Edits to a nanobody against a Bacillales transposase

The target is a Bacillales transposase, possibly a single domain of it: ISDAHSGLIKSIKSQFIDSSWQRCTFHFLKNIVEKFPKKNSKEARMLLKSIFQAPTYRHAVQLKDEFIAQYESNPKYVEAIKILDEGFEDASQFYRFPA

The starting binder is a 120-residue nanobody: QVQLQESGGGLVQAGGSLRLSCAASGRTSSIFIVAWFRQTPGKEREFVAAIEREYGFTLYADSVKGRLTISRGNAKNTVSLQMNVLKPDDTAVYYCAAAVKEGGGYYDYWGQGTQVTVSS

In silico complex, binder last:
């Protein structure tokens, strides 16, 4: 029962991830940018866009860490950084399963 | 309902360029993502590139990064795929697909496809 239940859950998650990973990644990015200040956030938006355009997972992690370091002392970005930091691993799954 | 129509395919020499276009009609305000996929006979469809409608976020398959660019088109409700430095391996049918905001987790609508053939 436990093995069969666990296998069913894993199969459902695999199908969802494989079929909609772009949707998950775009929702993640949208949720972050919606927490940016309404004004004077153009540089932050450009840096955020670059994270998932990185050629490898390692580079994406580096860019994510650089974004957090750049904005962590600015109280207007606290919520955005929280979402980015907590959700990055799930949103970057496509680096572990290339097309 | 959403309808998608691809255009811009054709025959091109290796190293050349093509620009594909995807025109959307119908209930286009519901579209969240427009993406390009490609398929060669006997293989599964392969993700190429996607663009998110509201903020313009983009994603690319590793195999096309730096050579192919997805962007909003000049005409309303269009998306373009600029394809540069084309290789014979890029030969495929290219499909436009759209995911809607309230969709079931897949791309909900698909075009008929446009053939791209890259010769020696």
């Amino acid at each position: 029962i436990s093995d069969a239940h666990s296998g069913l859950i894993k199969s459902i998650k695999s199908q969802f991830i494989d079929s909609s990973w772009q949707r998950c990644t775009f929702h993640f990015l949208k949720n972050i940018v919606e927490k940016f200040p309404k004004k004077n956030s153009k540089e932050a938006r450009m840096l955020l866009k670059s994270i998932f355009q990185a050629p490898t997972y390692r580079h994406a992690v580096q860019l994510k860490d650089e974004f957090i370091a750049q904005y962590e002392s600015n109280p207007k970005y606290v919520e955005a950084i929280k979402i980015l930091d907590e959700g990055f691993e799930d949103a970057s799954q496509f680096y572990r399963f290339p097309a | 309902q959403v309808q998608l129509q691809e255009s811009g395919g054709g025959l091109v020499q290796a190293g050349g360029s093509l620009r594909l276009s995807c025109a959307a009609s119908g209930r286009t305000s519901s579209i969240f993502i427009v993406a390009w996929f490609r398929q060669t006979p006997g293989k599964e469809r392969e993700f190429v590139a996607a663009i998110e409608r509201e903020y313009g976020f983009t994603l690319y398959a590793d195999s096309v990064k730096g050579r192919l660019t997805i962007s909003r088109g000049n005409a309303k409700n269009t998306v373009s795929l600029q394809m540069n430095v084309l290789k014979p391996d890029d030969t495929a049918v290219y499909y436009c697909a759209a995911a809607v905001k309230e969709g079931g987790g897949y791309y909900d609508y698909w075009g008929q496809g446009t053939q791209v053939t890259v010769s020696s």

The site is largely helical. Target Trp21, Phe26, Leu29 and Val33 offer nonpolar surface, while Gln22, Arg23, Lys30 and Gln53 offer polar partners for the nanobody's binding loops, CDR1 to CDR3. Numbering is sequential along each chain rather than by an antibody scheme. All structures and binding effects here are computed, not measured.

1. What do I51M and Y106P do together? Prediction: the variant outperforms the starting design in silico. In CDR3, binder Tyr106 only grazes target Ser19 and Arg23, whereas proline rests against Ser19 and Ser20. Position 51 in CDR2 stays marginal to target Phe26, but binder Glu52 gains a salt bridge to target Lys30. Neither edit can be credited alone, and both are kept.

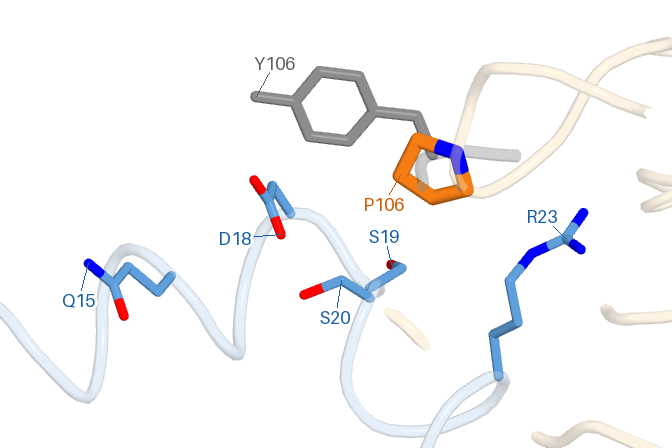
Y106P near target Ser19, Ser20 and Arg23, with the old side chain gray, the new one orange and target residues blue. The close-ups each come from a single predicted structure, whose polar contacts are dashed; a bond that most other predictions lack is treated as absent in the text.

2. How does Y55E in CDR2 fare? Prediction: it scores far below the best design so far, with no reliable binding pose. Binder Tyr55 lies against target Lys30, Val33 and Glu34 and hydrogen-bonds to Lys49 through backbone. Glutamate gives up the broad ring and may also repel Glu34.

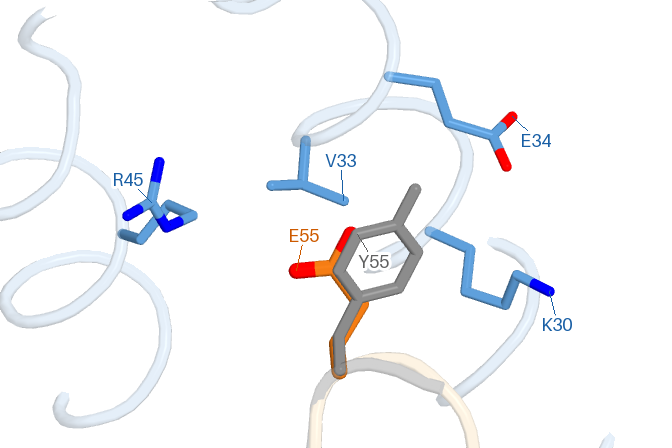
Y55E laid onto the earlier pose, beside target Lys30, Val33 and Glu34.

3. What follows from A50V with V100F? Prediction: the pair is deleterious. The binder shifts, so its residue 50 meets target Val78 instead of Phe26. Binder Phe100 loses the backbone hydrogen bond that valine makes to target Arg23, and binder Phe32 leaves target Phe26, His27 and Lys30. Either larger side chain might crowd the original fit.

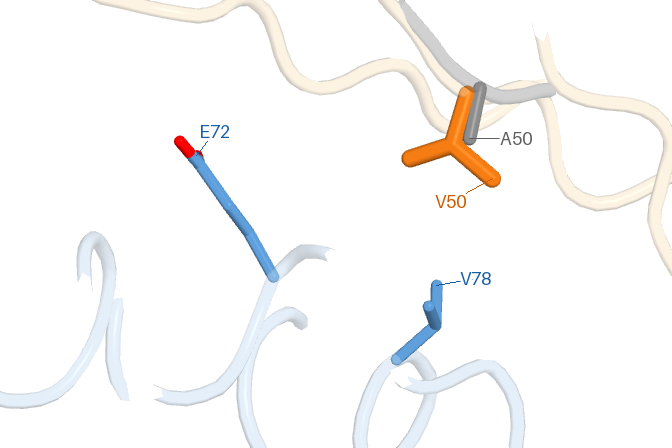
A50V with target Glu72 and Val78, the old binder laid onto the new pose.

4. What about E52W and P106E? Prediction: the variant is far inferior by the score, and its placement is uncertain. Binder Glu52 touches target Phe26 and pairs with the positive Lys30, a pairing that bulky, neutral tryptophan cannot make. The other edit puts a charge where proline meets target Ser19 and Ser20, so the cause is unresolved.

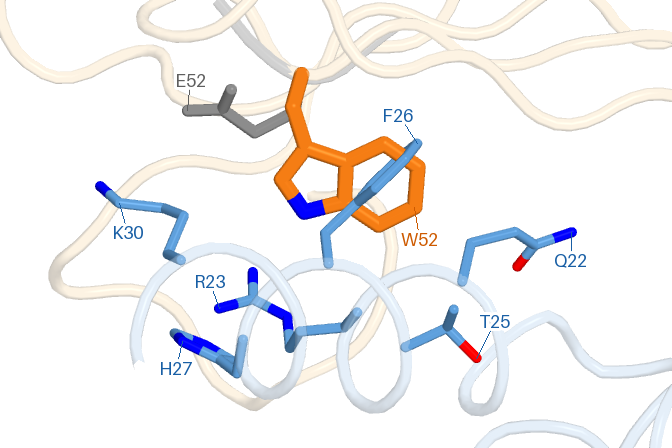
E52W laid onto the earlier pose, near target Phe26, His27 and Lys30.

5. How do F57L and P106W compare with the best design so far? Prediction: they underperform badly in silico, yielding no dependable pose. Binder Phe57 nestles among target Phe26, Leu29, Lys30, Val33, Leu48 and Lys49. Leucine may fill that space poorly, though tryptophan could also disturb CDR3 beside target Ser19 and Ser20.

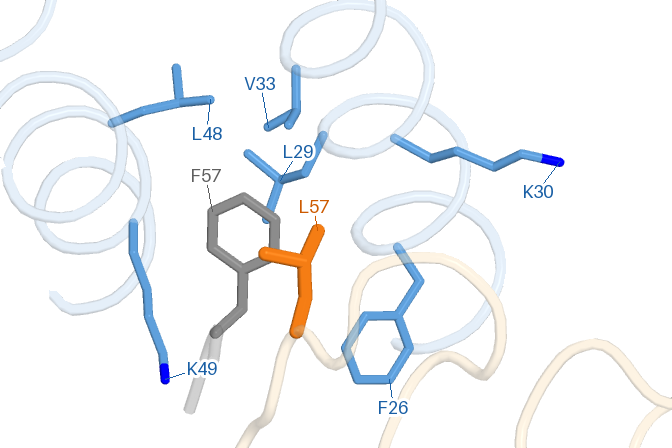
F57L among target Phe26, Leu29, Val33 and Leu48.

6. What happens with T58H and G103Y? Prediction: the combination is strongly deleterious. Binder His58 keeps threonine's hydrogen bond to target Gln53. Binder Gly103 only brushes target Arg23, and tyrosine finds no lasting partner. The contacts do not explain so large a drop, though CDR3 may need glycine's flexibility here.

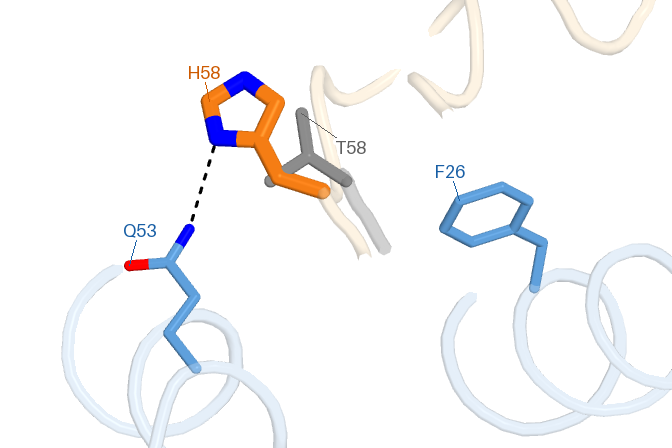
T58H beside target Phe26 and Gln53.

7. What does G104S do in CDR3? Prediction: it is superior by the score and is carried forward. Neither glycine nor serine holds a steady target contact, and the salt bridge from binder Glu52 to target Lys30 disappears. Contacts cannot account for the gain; serine might favor a useful loop shape.

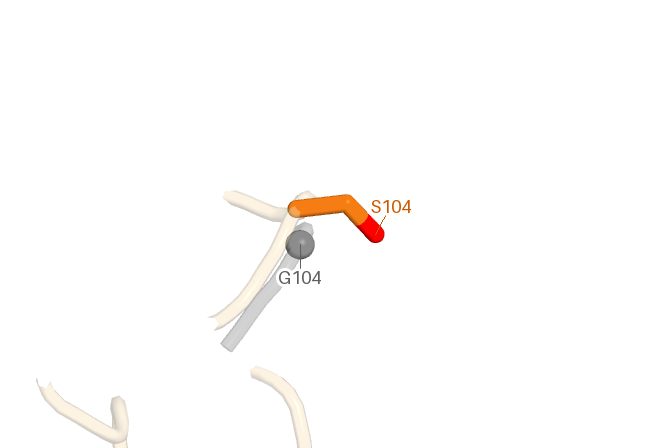
G104S, with no target residue close enough to be drawn.

8. How does F32Y in CDR1 fare? Prediction: it scores far below the best design so far. Binder Phe32 sits on target Phe26 and His27, while tyrosine instead touches and hydrogen-bonds to Arg23. Binder Tyr55 and Pro106 also lose target Glu34 and Asp18, respectively. The added hydroxyl seems to draw the ring away from a more valuable seat.

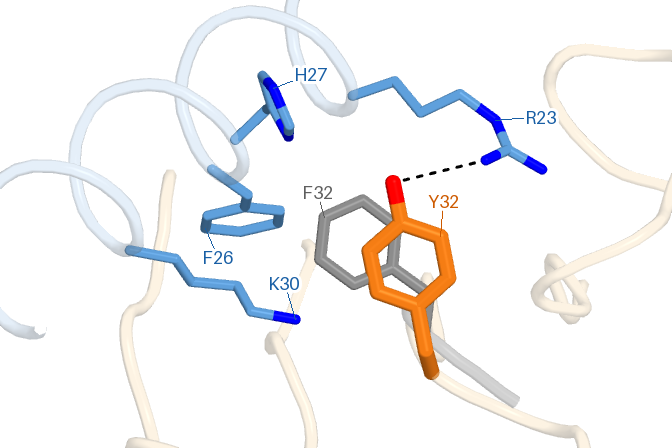
F32Y near target Arg23, Phe26 and His27.

9. What is the effect of Y55Q? Prediction: it is strongly deleterious, and no pose can be trusted. Glutamine is neutral, yet it fares much as glutamate does. That points to the loss of the binder's tyrosine across target Lys30, Val33 and Glu34, rather than to charge repulsion alone.

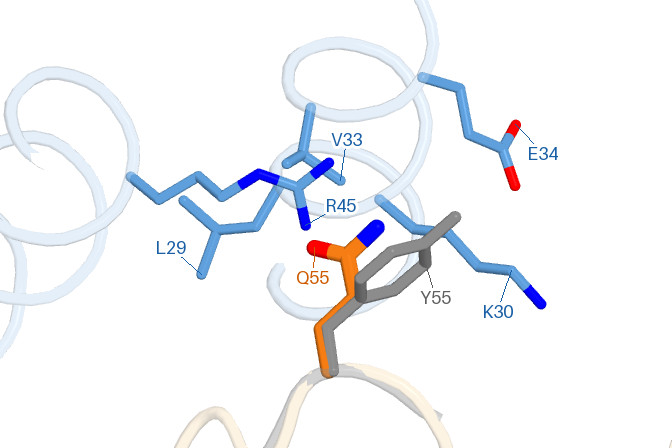
Y55Q laid onto the earlier pose, beside target Lys30, Val33 and Glu34.

10. What do A99D and P106Y do in CDR3? Prediction: the pair is beneficial, and both edits are kept. Binder Ala99 hardly reaches target Arg23, but aspartate forms a salt bridge with it and hydrogen-bonds to Ser19, while binder Asp108 loses its own bridge to Arg23. Proline's contacts with target Asp18, Ser19, Ser20 and Arg23 give way to the restored tyrosine lying along Phe16, Ile17 and Asp18. Since this tyrosine makes little contact in the starting design, its role probably depends on the surrounding loop.

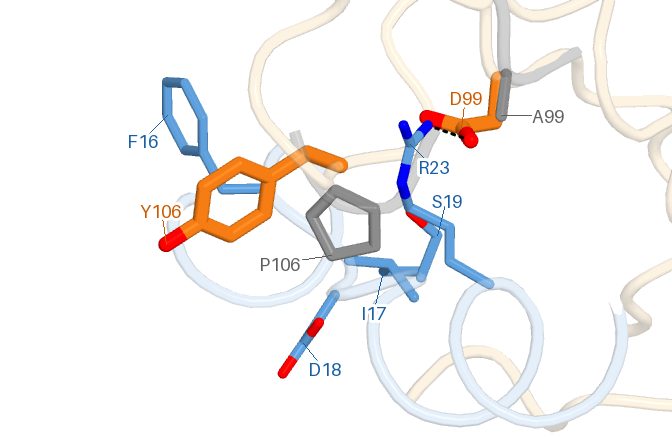
P106Y and A99D with target Phe16 through Ser19 and Arg23, the old binder laid onto the new pose.

11. What comes of I33V with G105S? Prediction: the variant underperforms in silico. In CDR1, binder Ile33 spans target Gln22, Arg23 and Phe26, but the shorter valine reaches only Phe26. Binder Gly105 hydrogen-bonds through its backbone to target Ser19, and serine trades that for a backbone bond to Arg23. Binder Val100 loses its bond to Arg23. Either edit could be responsible.

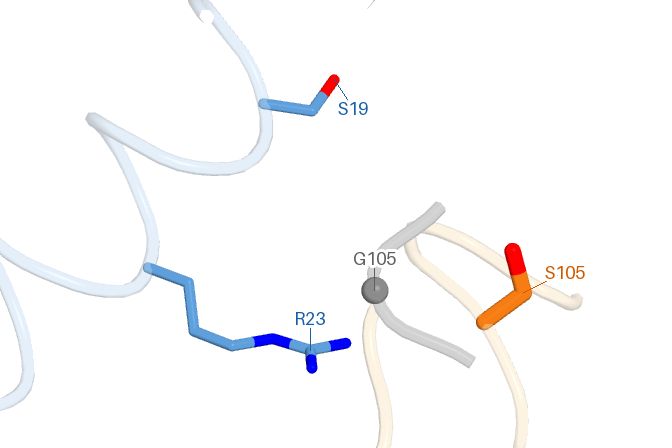
G105S near target Ser19 and Arg23.

12. What about F32V and M51R? Prediction: the variant is far inferior by the score. Binder Phe32 now covers target Arg23, Phe26, His27 and Lys30, and valine holds none of them. Binder residue 51 remains at the fringe of target Phe26. The missing ring is the visible loss, although arginine may also unsettle CDR2.

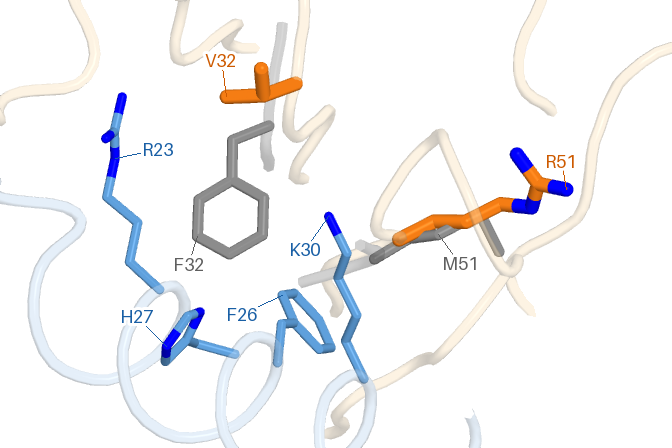
F32V and M51R near target Arg23, Phe26, His27 and Lys30.

13. How does T58D fare? Prediction: it scores below the best design so far. Aspartate keeps a hydrogen bond to target Gln53 but drops the backbone bond seen with threonine. Binder Leu59 gains target Phe52, while binder Tyr60 and Tyr106 lose target Gln53 and Ile17, respectively. Threonine may seat this stretch of CDR2 better.

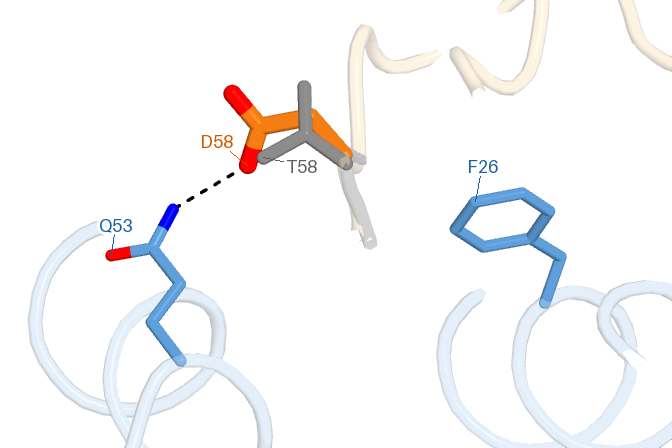
T58D beside target Phe26 and Gln53.

14. What happens with I33L and F57R? Prediction: the pair is strongly deleterious, leaving the pose undetermined. Arginine brings positive charge to the binder's Phe57 position, among nonpolar target Leu29, Val33 and Leu48 and close to Lys30 and Lys49, which looks a poor match. Leucine also changes the branching that meets target Gln22, Arg23 and Phe26, so the blame may be shared.

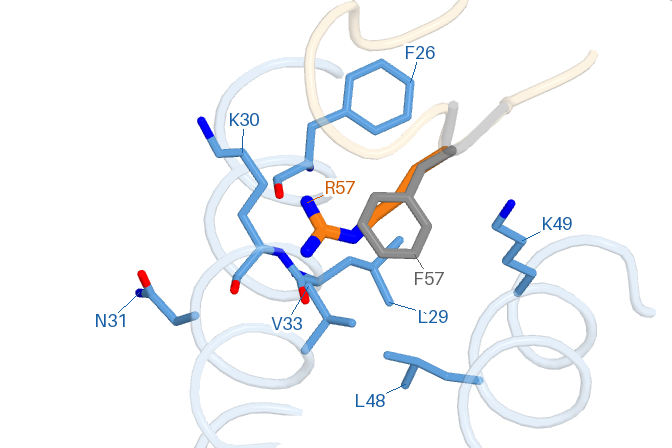
F57R laid onto the earlier pose, among target Phe26, Leu29, Lys30, Leu48 and Lys49.

15. What do Y55I and F57V do together? Prediction: they underperform by a wide margin in silico. Binder Ile55 touches target Val33 and Lys49 but loses Lys30 and Glu34, including tyrosine's hydrogen bond to Glu34. Binder Val57 gains target Phe52 but gives up Lys30, Val33 and Leu48. Nonpolar character alone seems insufficient without the reach of the rings.

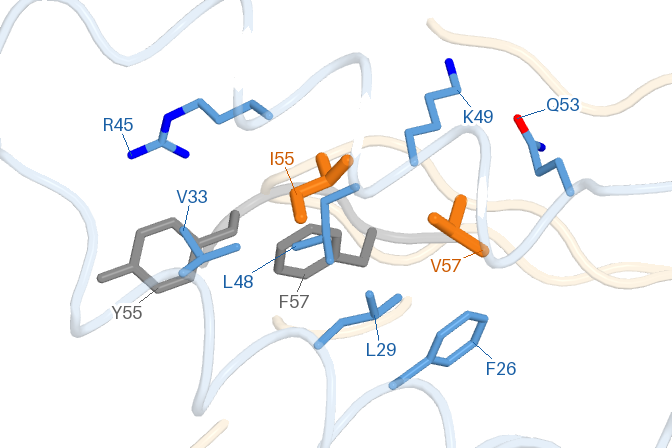
F57V and Y55I near target Phe26, Leu29, Val33, Leu48 and Lys49.

16. What is the effect of I33V with Y107F? Prediction: the variant scores far below the best design so far. Binder Val33 again retains only target Phe26. Binder Tyr107 hydrogen-bonds to target Gln22 and, backbone to backbone, to Ile17; phenylalanine loses both bonds and rests on Asp18 and Ser19. The hydroxyl may anchor CDR3, but its effect is not isolated.

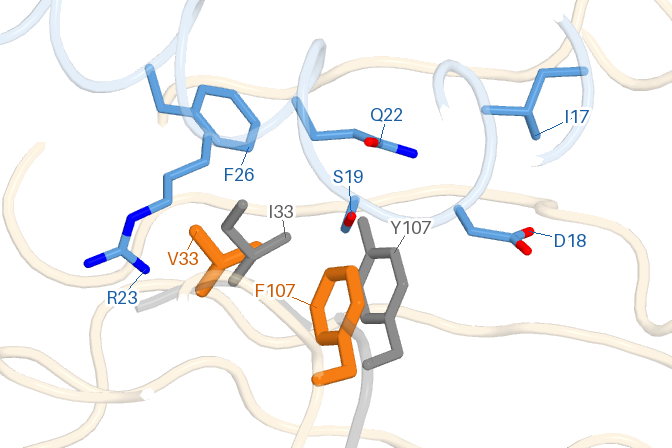
Y107F and I33V near target Ile17, Ser19, Gln22 and Phe26.

17. How do T58P and G105T fare? Prediction: they are strongly deleterious. The pose moves, and binder Pro58 touches target Gln53 without hydrogen-bonding, consistent with proline lacking both a hydroxyl and a backbone NH. Binder Thr105 loses glycine's bonds to target Ser19 and just skims Arg23. Serine at 105 loses those bonds too, suggesting little room for a side chain.

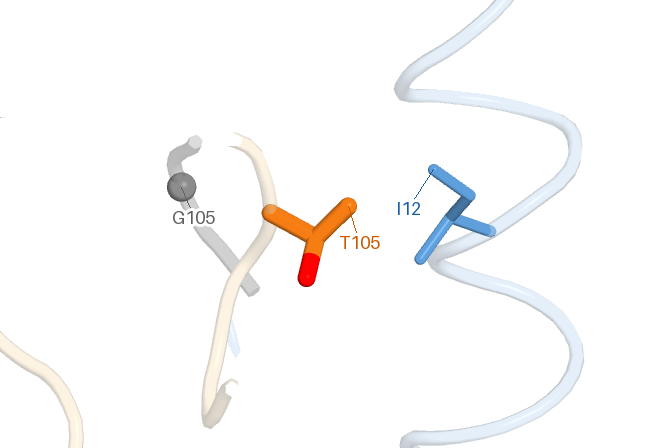
G105T with target Ile12, the old binder laid onto the new pose.

18. What follows from Y106F and Y107H? Prediction: the variant is far inferior by the score, with no credible pose. The binder's two tyrosines line target Phe16 through Ser19, with Tyr107 also bonding to Gln22. Both replacements are aromatic, so the hydroxyls or the exact ring shape may matter, though the two edits cannot be separated.

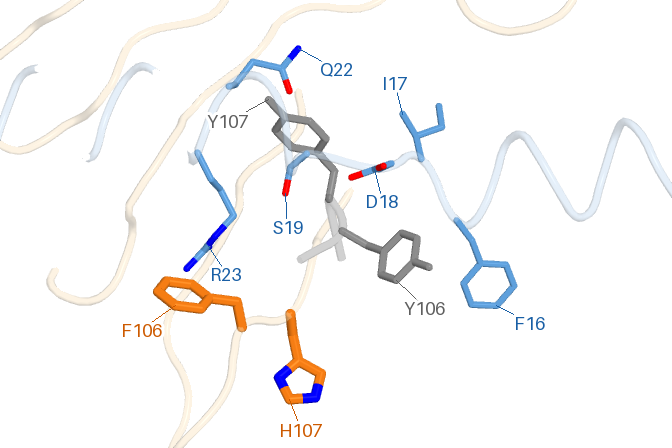
Y106F and Y107H laid onto the earlier pose, along target Phe16 through Ser19 and Gln22.

The best design overall is variant 10, which carries I51M, A99D and G104S, with position 106 back at tyrosine. It scores far above the start, and its modelled interface is confident.

Its sequence is: QVQLQESGGGLVQAGGSLRLSCAASGRTSSIFIVAWFRQTPGKEREFVAAMEREYGFTLYADSVKGRLTISRGNAKNTVSLQMNVLKPDDTAVYYCAADVKEGSGYYDYWGQGTQVTVSS

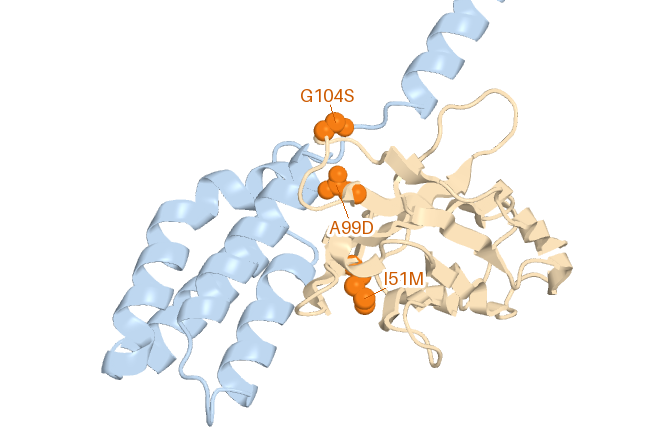
The final complex, with the target pale blue, the binder pale orange and side chains that differ from the start as orange spheres.

The predictions favor a binder that covers the target's helical face with aromatic rings: Phe32 on target Phe26 and His27, Tyr55 across Lys30, Val33 and Glu34, and Phe57 among Phe26, Leu29, Val33 and Leu48. Binder Ile33 and a small Ala50 complete the fit around target Phe26. Binder Phe47 and Leu59 cover target Trp21, though neither is varied here.

Around that core, they favor binder acids at 52 and 54 facing target Lys30, Asp99 facing Arg23, and Thr58 bonding to Gln53. In CDR3, the preferred arrangement has serine at 104, glycine at 105 against target Ser19, and tyrosines at 106 and 107 along the target loop around Ile17.

The models argue against smaller or charged replacements for the core rings, a hydroxyl on binder Phe32, and a side chain at 105. The evidence is most direct at binder positions 32, 55, 58 and 104, where single edits isolate the effect; elsewhere it rests on paired edits and modelled contacts.